Interviewer: The target is shikimate kinase from Thermodesulfobacteriaceae: MQRILLIGFRGAGKTTLGKALAEALNLAFIDADEEIEKREGRTIKEMVEKEGWSYFRHLEKVFLKELQEKKNIVCALGGGAVLHEEEMGALKQDSLIIWVFAELDEIKERLSRDFKTLSQRPALTELTWDEELELLYKEREPLYQKWAHLKVDTQRNDQSQLLSQIKTYFNKEEAYG

The starting design is a 74-residue minibinder: MKISKEKARKIFFKFLEKFGIHEFLAEQLESSEKFQEAFYEAVDMGYSEDEIVDYLIEKFKNKEAIILLLKLNK

Computed backbone of the complex, before any changes:
Amino acid sequence: MQRILLIGFRGAGKTTLGKALAEALNLAFIDADEEIEKREGRTIKEMVEKEGWSYFRHLEKVFLKELQEKKNIVCALGGGAVLHEEEMGALKQDSLIIWVFAELDEIKERLSRDFKTLSQRPALTELTWDEELELLYKEREPLYQKWAHLKVDTQRNDQSQLLSQIKTYFNKEEAYG
Amino acid sequence: MKISKEKARKIFFKFLEKFGIHEFLAEQLESSEKFQEAFYEAVDMGYSEDEIVDYLIEKFKNKEAIILLLKLNK
């Protein structure tokens, strides 16, 4: 096993847990979205507005290919990175992939704290913010389940418990292969 | 009538802002074949940017229409 990857829905706590895990294991930490933004010199929002979603997804695909050659790191992936079937399949061969999990209602609560100024604006569509998030969550959750070796529950466990769970799993995997 | 990719994106984000769809589903909506067909239909009719936006809002404001639009990307 060459690296640790964190996957999961936006708002699940991947970056916070990833930094703590990297520190505990004395490994470098990379946030994929932040690294892509740093290389581009602009935010993902700016990239999408100017170039389109396919442009960002291409950069993400390239990043995942580069990641296959990196060792001794903890990397938090963007919520949509799991869409890249070929690259995720290759990474699964030599990476410990951890699904950082929270229930949809908890994700909604965590994200609503970040979007409090936008929560009550009028919309011309019948689809609510909550329904929008539910549709995306339903689409993404099976992919997180598909790629993960280990699911960790951030609602039922504090950070110390999560780190212990991951270290126990990691030591077991190294003993057998 | 041809339209540049940059201009099409500008109109799309103007539509998202007015329509009220949050960024969570913007990618799925942009990639939807039926949405793209409606978008370029309005372009071919010679609609202005604001007319394209209003056309798309009227066509897709119904919840069932949005959900079907997003699910048909399979």

How does it sit?

Designer: Every structure and binding effect here is a computer prediction, not a measurement. The binder's second helix sets Phe24 and Leu25 against a largely hydrophobic target patch that includes Trp129, Leu133 and Leu136, while its Glu23 and Glu27 pair with the target's Arg10 and Arg57. The first helix reaches target residues 48 to 52 and also Leu124 and Thr125. This design is our initial reference.

Interviewer: What happens with glutamate 27 to leucine plus glutamine 28 to methionine?

Designer: The pair is predicted to weaken binding sharply. Glu27 lies against the target's Trp53 and forms a salt bridge with Arg57, while Gln28 only grazes Leu136 and Glu139. The candidate has no reliable placement. Losing the charge pair may matter, but the two substitutions can't be separated.

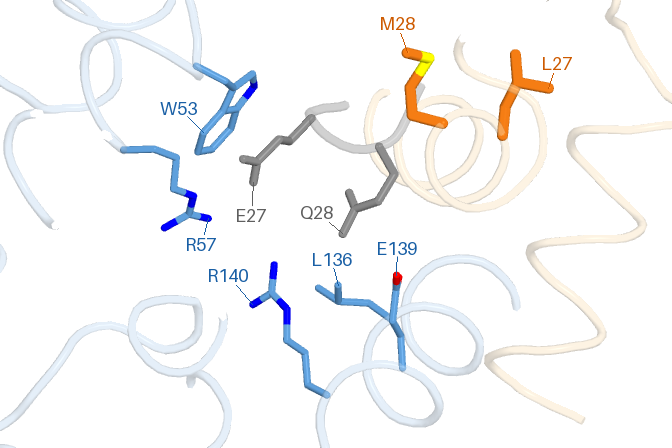
Positions 27 and 28 as leucine and methionine, overlaid on the reference pose near Trp53, Arg57 and Glu139, with old side chains gray, new ones orange and target residues blue. These views use one predicted model apiece and draw its polar contacts as dashes; some don't hold up in repeat predictions, and the text doesn't count them.

Interviewer: And leucine 25 to arginine?

Designer: The modelled interaction gets much weaker. Leu25 rests on the target's Glu132, Leu135 and Leu136, and with arginine no convincing pose emerges. A charged group probably suits those two leucines poorly, despite the nearby glutamate.

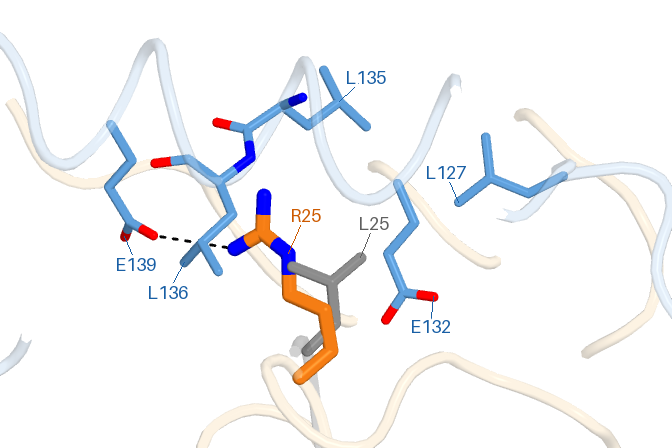
Leucine 25 to arginine beside the target's Glu132, Leu135 and Leu136.

Interviewer: How about phenylalanine 24 to lysine with asparagine 73 to valine?

Designer: The modelled interface deteriorates severely, leaving the docking uncertain. Phe24 nestles among the target's Arg10, Leu111, Trp129, Glu132, Leu133 and Leu136, whereas Asn73 has no lasting contact. I suspect the exchange of a large nonpolar ring for a charge, though both changes arrive together.

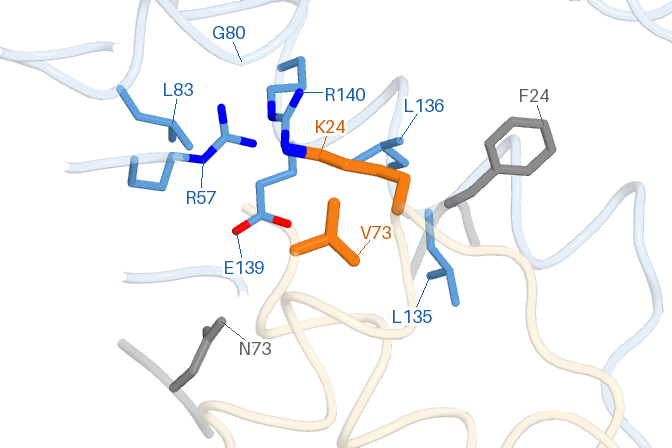
Phenylalanine 24 to lysine and asparagine 73 to valine, overlaid on the reference pose, with the target's Leu135, Leu136 and Glu139.

Interviewer: What about phenylalanine 24 to histidine alone?

Designer: It is predicted to diminish binding, again without a dependable pose. Histidine keeps a ring, but a smaller, more polar one, which suggests that this pocket needs hydrophobic bulk.

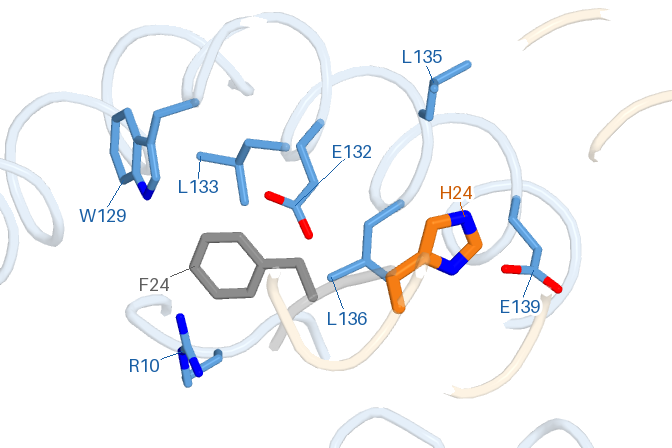
Phenylalanine 24 to histidine near the target's Trp129, Leu133 and Leu136.

Interviewer: What do isoleucine 21 to glycine and histidine 22 to asparagine do?

Designer: Together they are predicted to weaken binding greatly. In this binder loop, Ile21 only brushes the target, but His22 leans on its Phe115 and Trp129 and makes a backbone hydrogen bond to Glu132. The candidate finds no clear position. Either the missing ring or glycine's flexibility could be responsible.

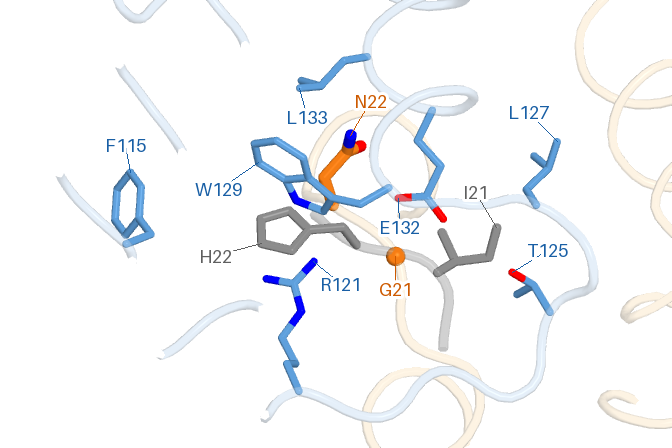
Isoleucine 21 to glycine and histidine 22 to asparagine near the target's Phe115, Trp129 and Glu132.

Interviewer: And glutamate 30 to leucine?

Designer: The modelled interaction becomes far weaker, with no trustworthy pose. Glu30 makes only glancing contact with the target's Trp53, so the contacts don't explain a loss this large.

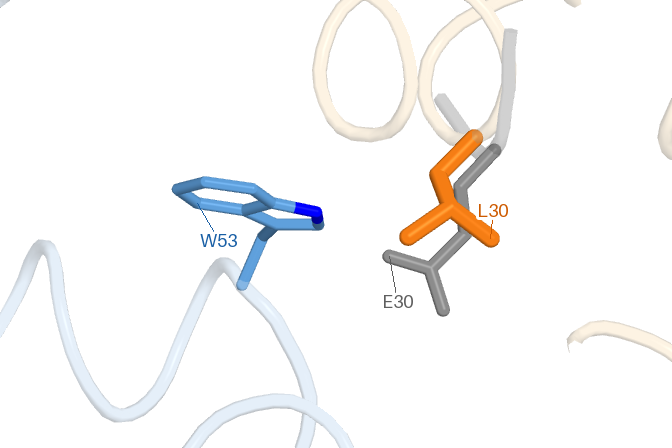
Glutamate 30 to leucine, overlaid on the reference pose beside the target's Trp53.

Interviewer: How does leucine 68 to isoleucine fare?

Designer: Predicted binding is essentially unchanged. Neither side chain, in the binder's fifth helix, keeps in contact with the target. A few contacts rearrange elsewhere, and the reference stays.

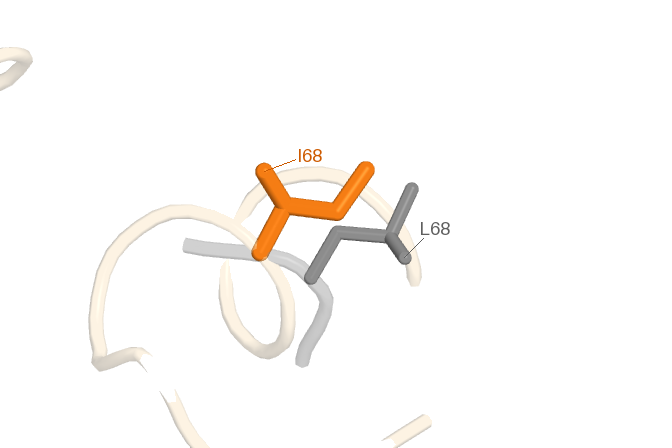
Leucine 68 to isoleucine, with no target residue close enough to draw.

Interviewer: What about arginine 9 to threonine?

Designer: The modelled interface holds about level, so the reference stands. Arg9, in the first helix, lies along the target's Lys50, Glu51 and Gly52 and hydrogen-bonds to the backbone of the first two. Threonine just touches Glu49. Those bonds seem dispensable, or are offset by new ones from the binder's Lys5 and Glu30.

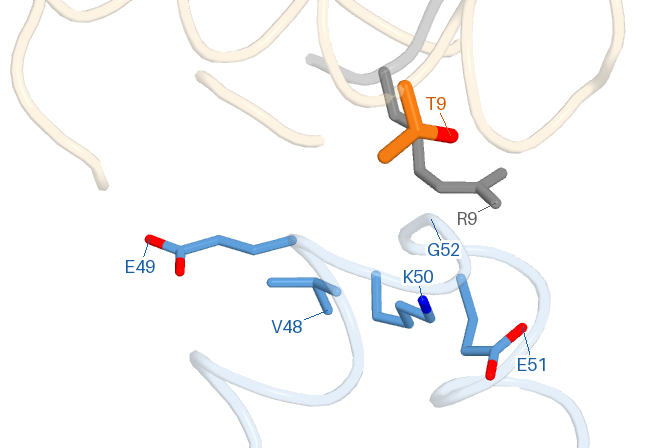
Arginine 9 to threonine beside target residues Val48 to Gly52.

Interviewer: And arginine 9 to methionine?

Designer: That is predicted to boost binding greatly. Methionine gives up arginine's hydrogen bonds and settles against the target's Val48, Glu49 and Gly52, while the binder's Lys5 and Glu6 gain contacts with Glu51 and Lys50. A flexible nonpolar chain, longer than threonine's, plausibly fits this surface more snugly. This candidate becomes the reference.

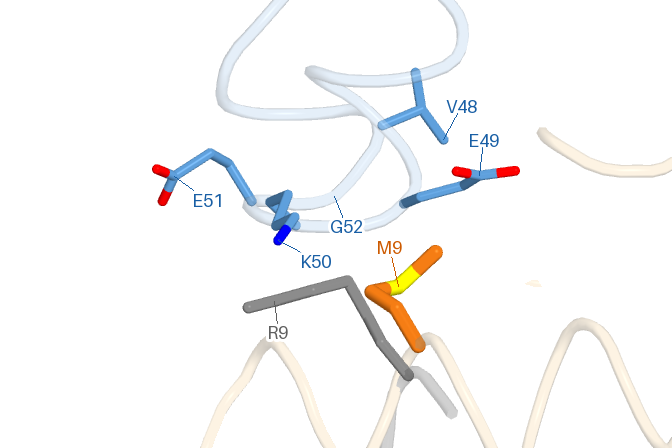
Arginine 9 to methionine beside the target's Val48, Glu49 and Gly52.

Interviewer: What does alanine 26 to serine do?

Designer: The modelled interaction gets weaker. Alanine scarcely reaches the target's Trp53, and serine hydrogen-bonds to it. However, the binder's Met9 loses Val48, and His22 loses Leu118 and a hydrogen bond to Glu132. In this setting, those losses may outweigh the gain.

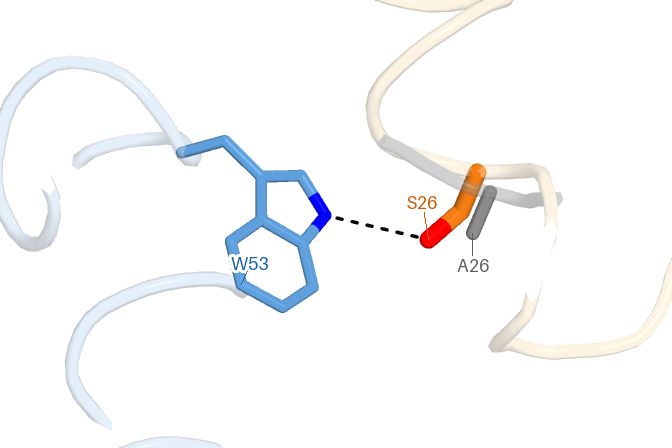
Alanine 26 to serine next to the target's Trp53.

Interviewer: How about glycine 20 to glutamine with glutamate 27 to tyrosine?

Designer: The modelled interface deteriorates badly. Position 20 is marginal to the interface either way. Tyr27 lies against the target's Trp53 and Arg57 but cannot form the salt bridge. The pose shifts, and the binder's Phe19 loses its backbone bonds to Leu124 and Thr125. Both candidates lacking Glu27 suffer, which hints that its charge matters, although each carries a second substitution.

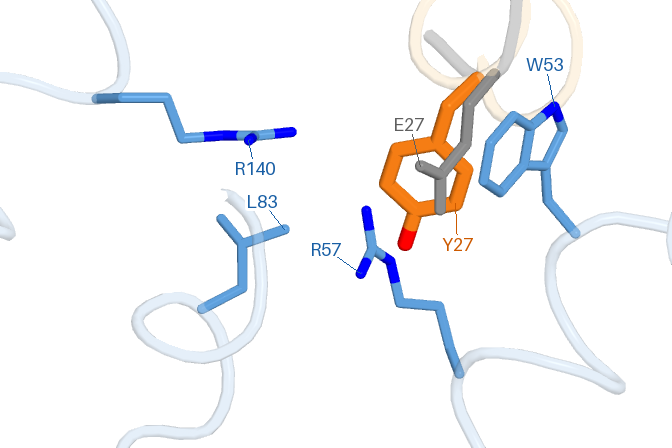
Glutamate 27 to tyrosine near the target's Trp53 and Arg57.

Interviewer: And isoleucine 21 to tyrosine?

Designer: It is predicted to weaken binding. In the current reference Ile21 rests on the target's Glu132, whereas tyrosine only skims Leu118 and Arg121. The binder's Glu6 and Met9 lose contacts too. Perhaps isoleucine's branched shape helps seat this loop.

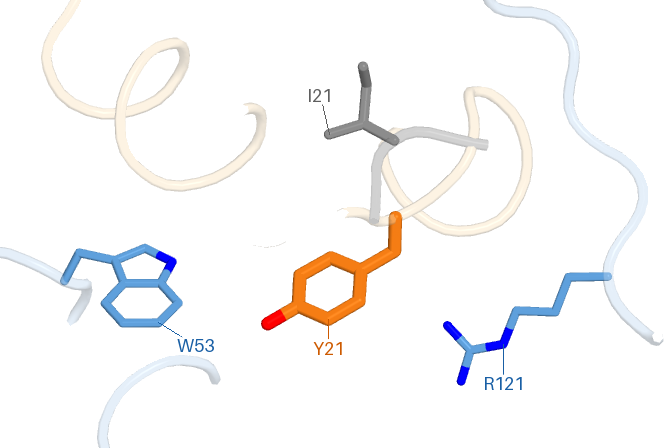
Isoleucine 21 to tyrosine near the target's Trp53 and Arg121, with the old binder overlaid on the new pose.

Interviewer: What about phenylalanine 19 to valine plus lysine 74 to glutamine?

Designer: The modelled interface improves. Phe19 bonds backbone to backbone with the target's Leu124 and Thr125 and leans on Thr125. Val19 keeps backbone bonding to Thr125 and rests on Leu124 instead. At the binder's tail, Gln74 largely gives up lysine's contact with Glu139. The smaller valine may suit that stretch, but neither substitution can take sole credit. Both enter the reference.

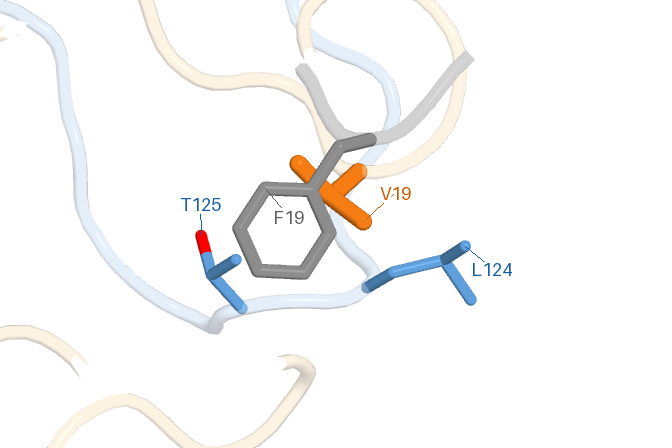
Phenylalanine 19 to valine beside the target's Leu124 and Thr125.

Interviewer: And phenylalanine 12 to tyrosine with phenylalanine 24 to valine?

Designer: They are predicted to diminish binding substantially. Position 12 has no persistent target contact before or after. Val24 still touches the target's Trp129, Glu132 and Leu133 and picks up Leu136, but no longer reaches Leu111. It probably underfills the pocket, though Tyr12 could contribute.

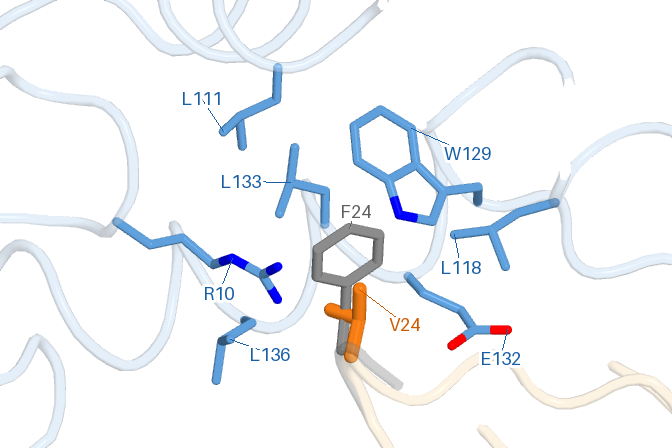
Phenylalanine 24 to valine among the target's Leu111, Trp129, Leu133 and Leu136.

Interviewer: What happens with alanine 26 to serine plus serine 32 to asparagine?

Designer: This pair is predicted to strengthen binding, and both are kept. Ser26 again turns a faint contact with the target's Trp53 into a hydrogen bond, while loop position 32 has no regular target contact in either form. The binder's Glu27 gains a salt bridge to Arg140, Met9 reaches Lys50, and Glu30 reaches Gly52. Serine alone was unfavorable in an earlier reference, so the difference could come from Asn32 or the inherited Val19 and Gln74.

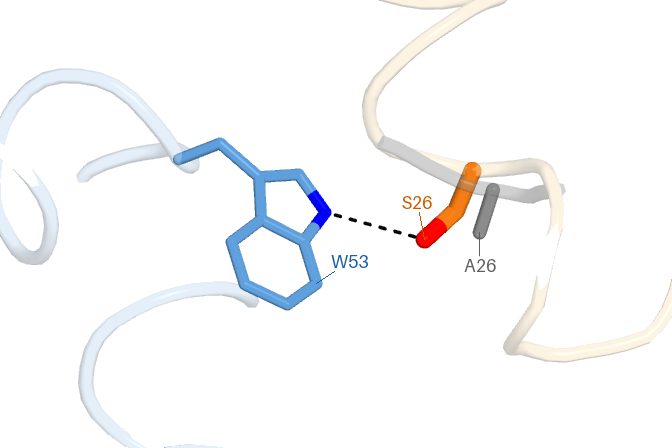
Alanine 26 to serine alongside the target's Trp53.

Interviewer: Which design comes out best overall?

Designer: That last candidate, carrying Met9, Val19, Ser26, Asn32 and Gln74. Its interface is confidently modelled, and it is predicted to bind much more strongly than the start.

Its sequence is: MKISKEKAMKIFFKFLEKVGIHEFLSEQLESNEKFQEAFYEAVDMGYSEDEIVDYLIEKFKNKEAIILLLKLNQ

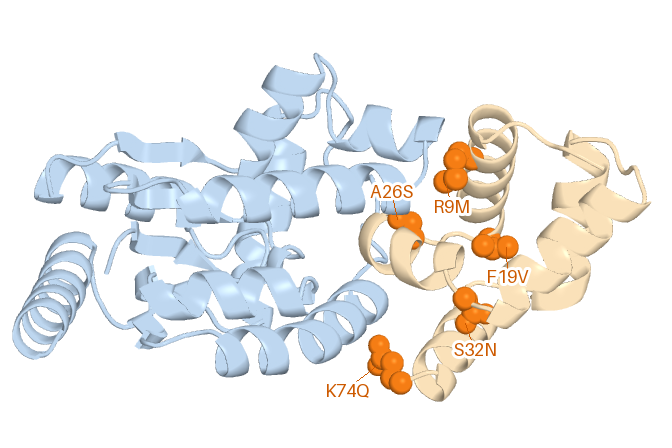
The final complex, with the target pale blue, the binder pale orange and side chains that differ from the start as orange spheres.

Interviewer: So what does this target want from a binder?

Designer: The predictions favor a hydrophobic center, with a large nonpolar ring at binder position 24 against the target's Leu111, Trp129, Leu133 and Leu136, and leucine at 25 beside Leu135. Around it, the best design pairs binder Glu23 with Arg10, Glu27 with Arg57 and Arg140, and Lys63 with Glu132. Binder His22 rests on Trp129, and Ser26 and Glu30 hydrogen-bond to Trp53, although the serine's value depends on context. In the first helix, the clearest single gain comes from flexible, nonpolar methionine at 9, which joins Phe13 along target residues 48 to 52.

The predictions disfavor small or polar side chains at 24, arginine at 25, leucine at 30 and replacing Ile21 with tyrosine. More tentatively, they argue against shrinking the loop residues at 21 and 22 or removing the negative charge at 27.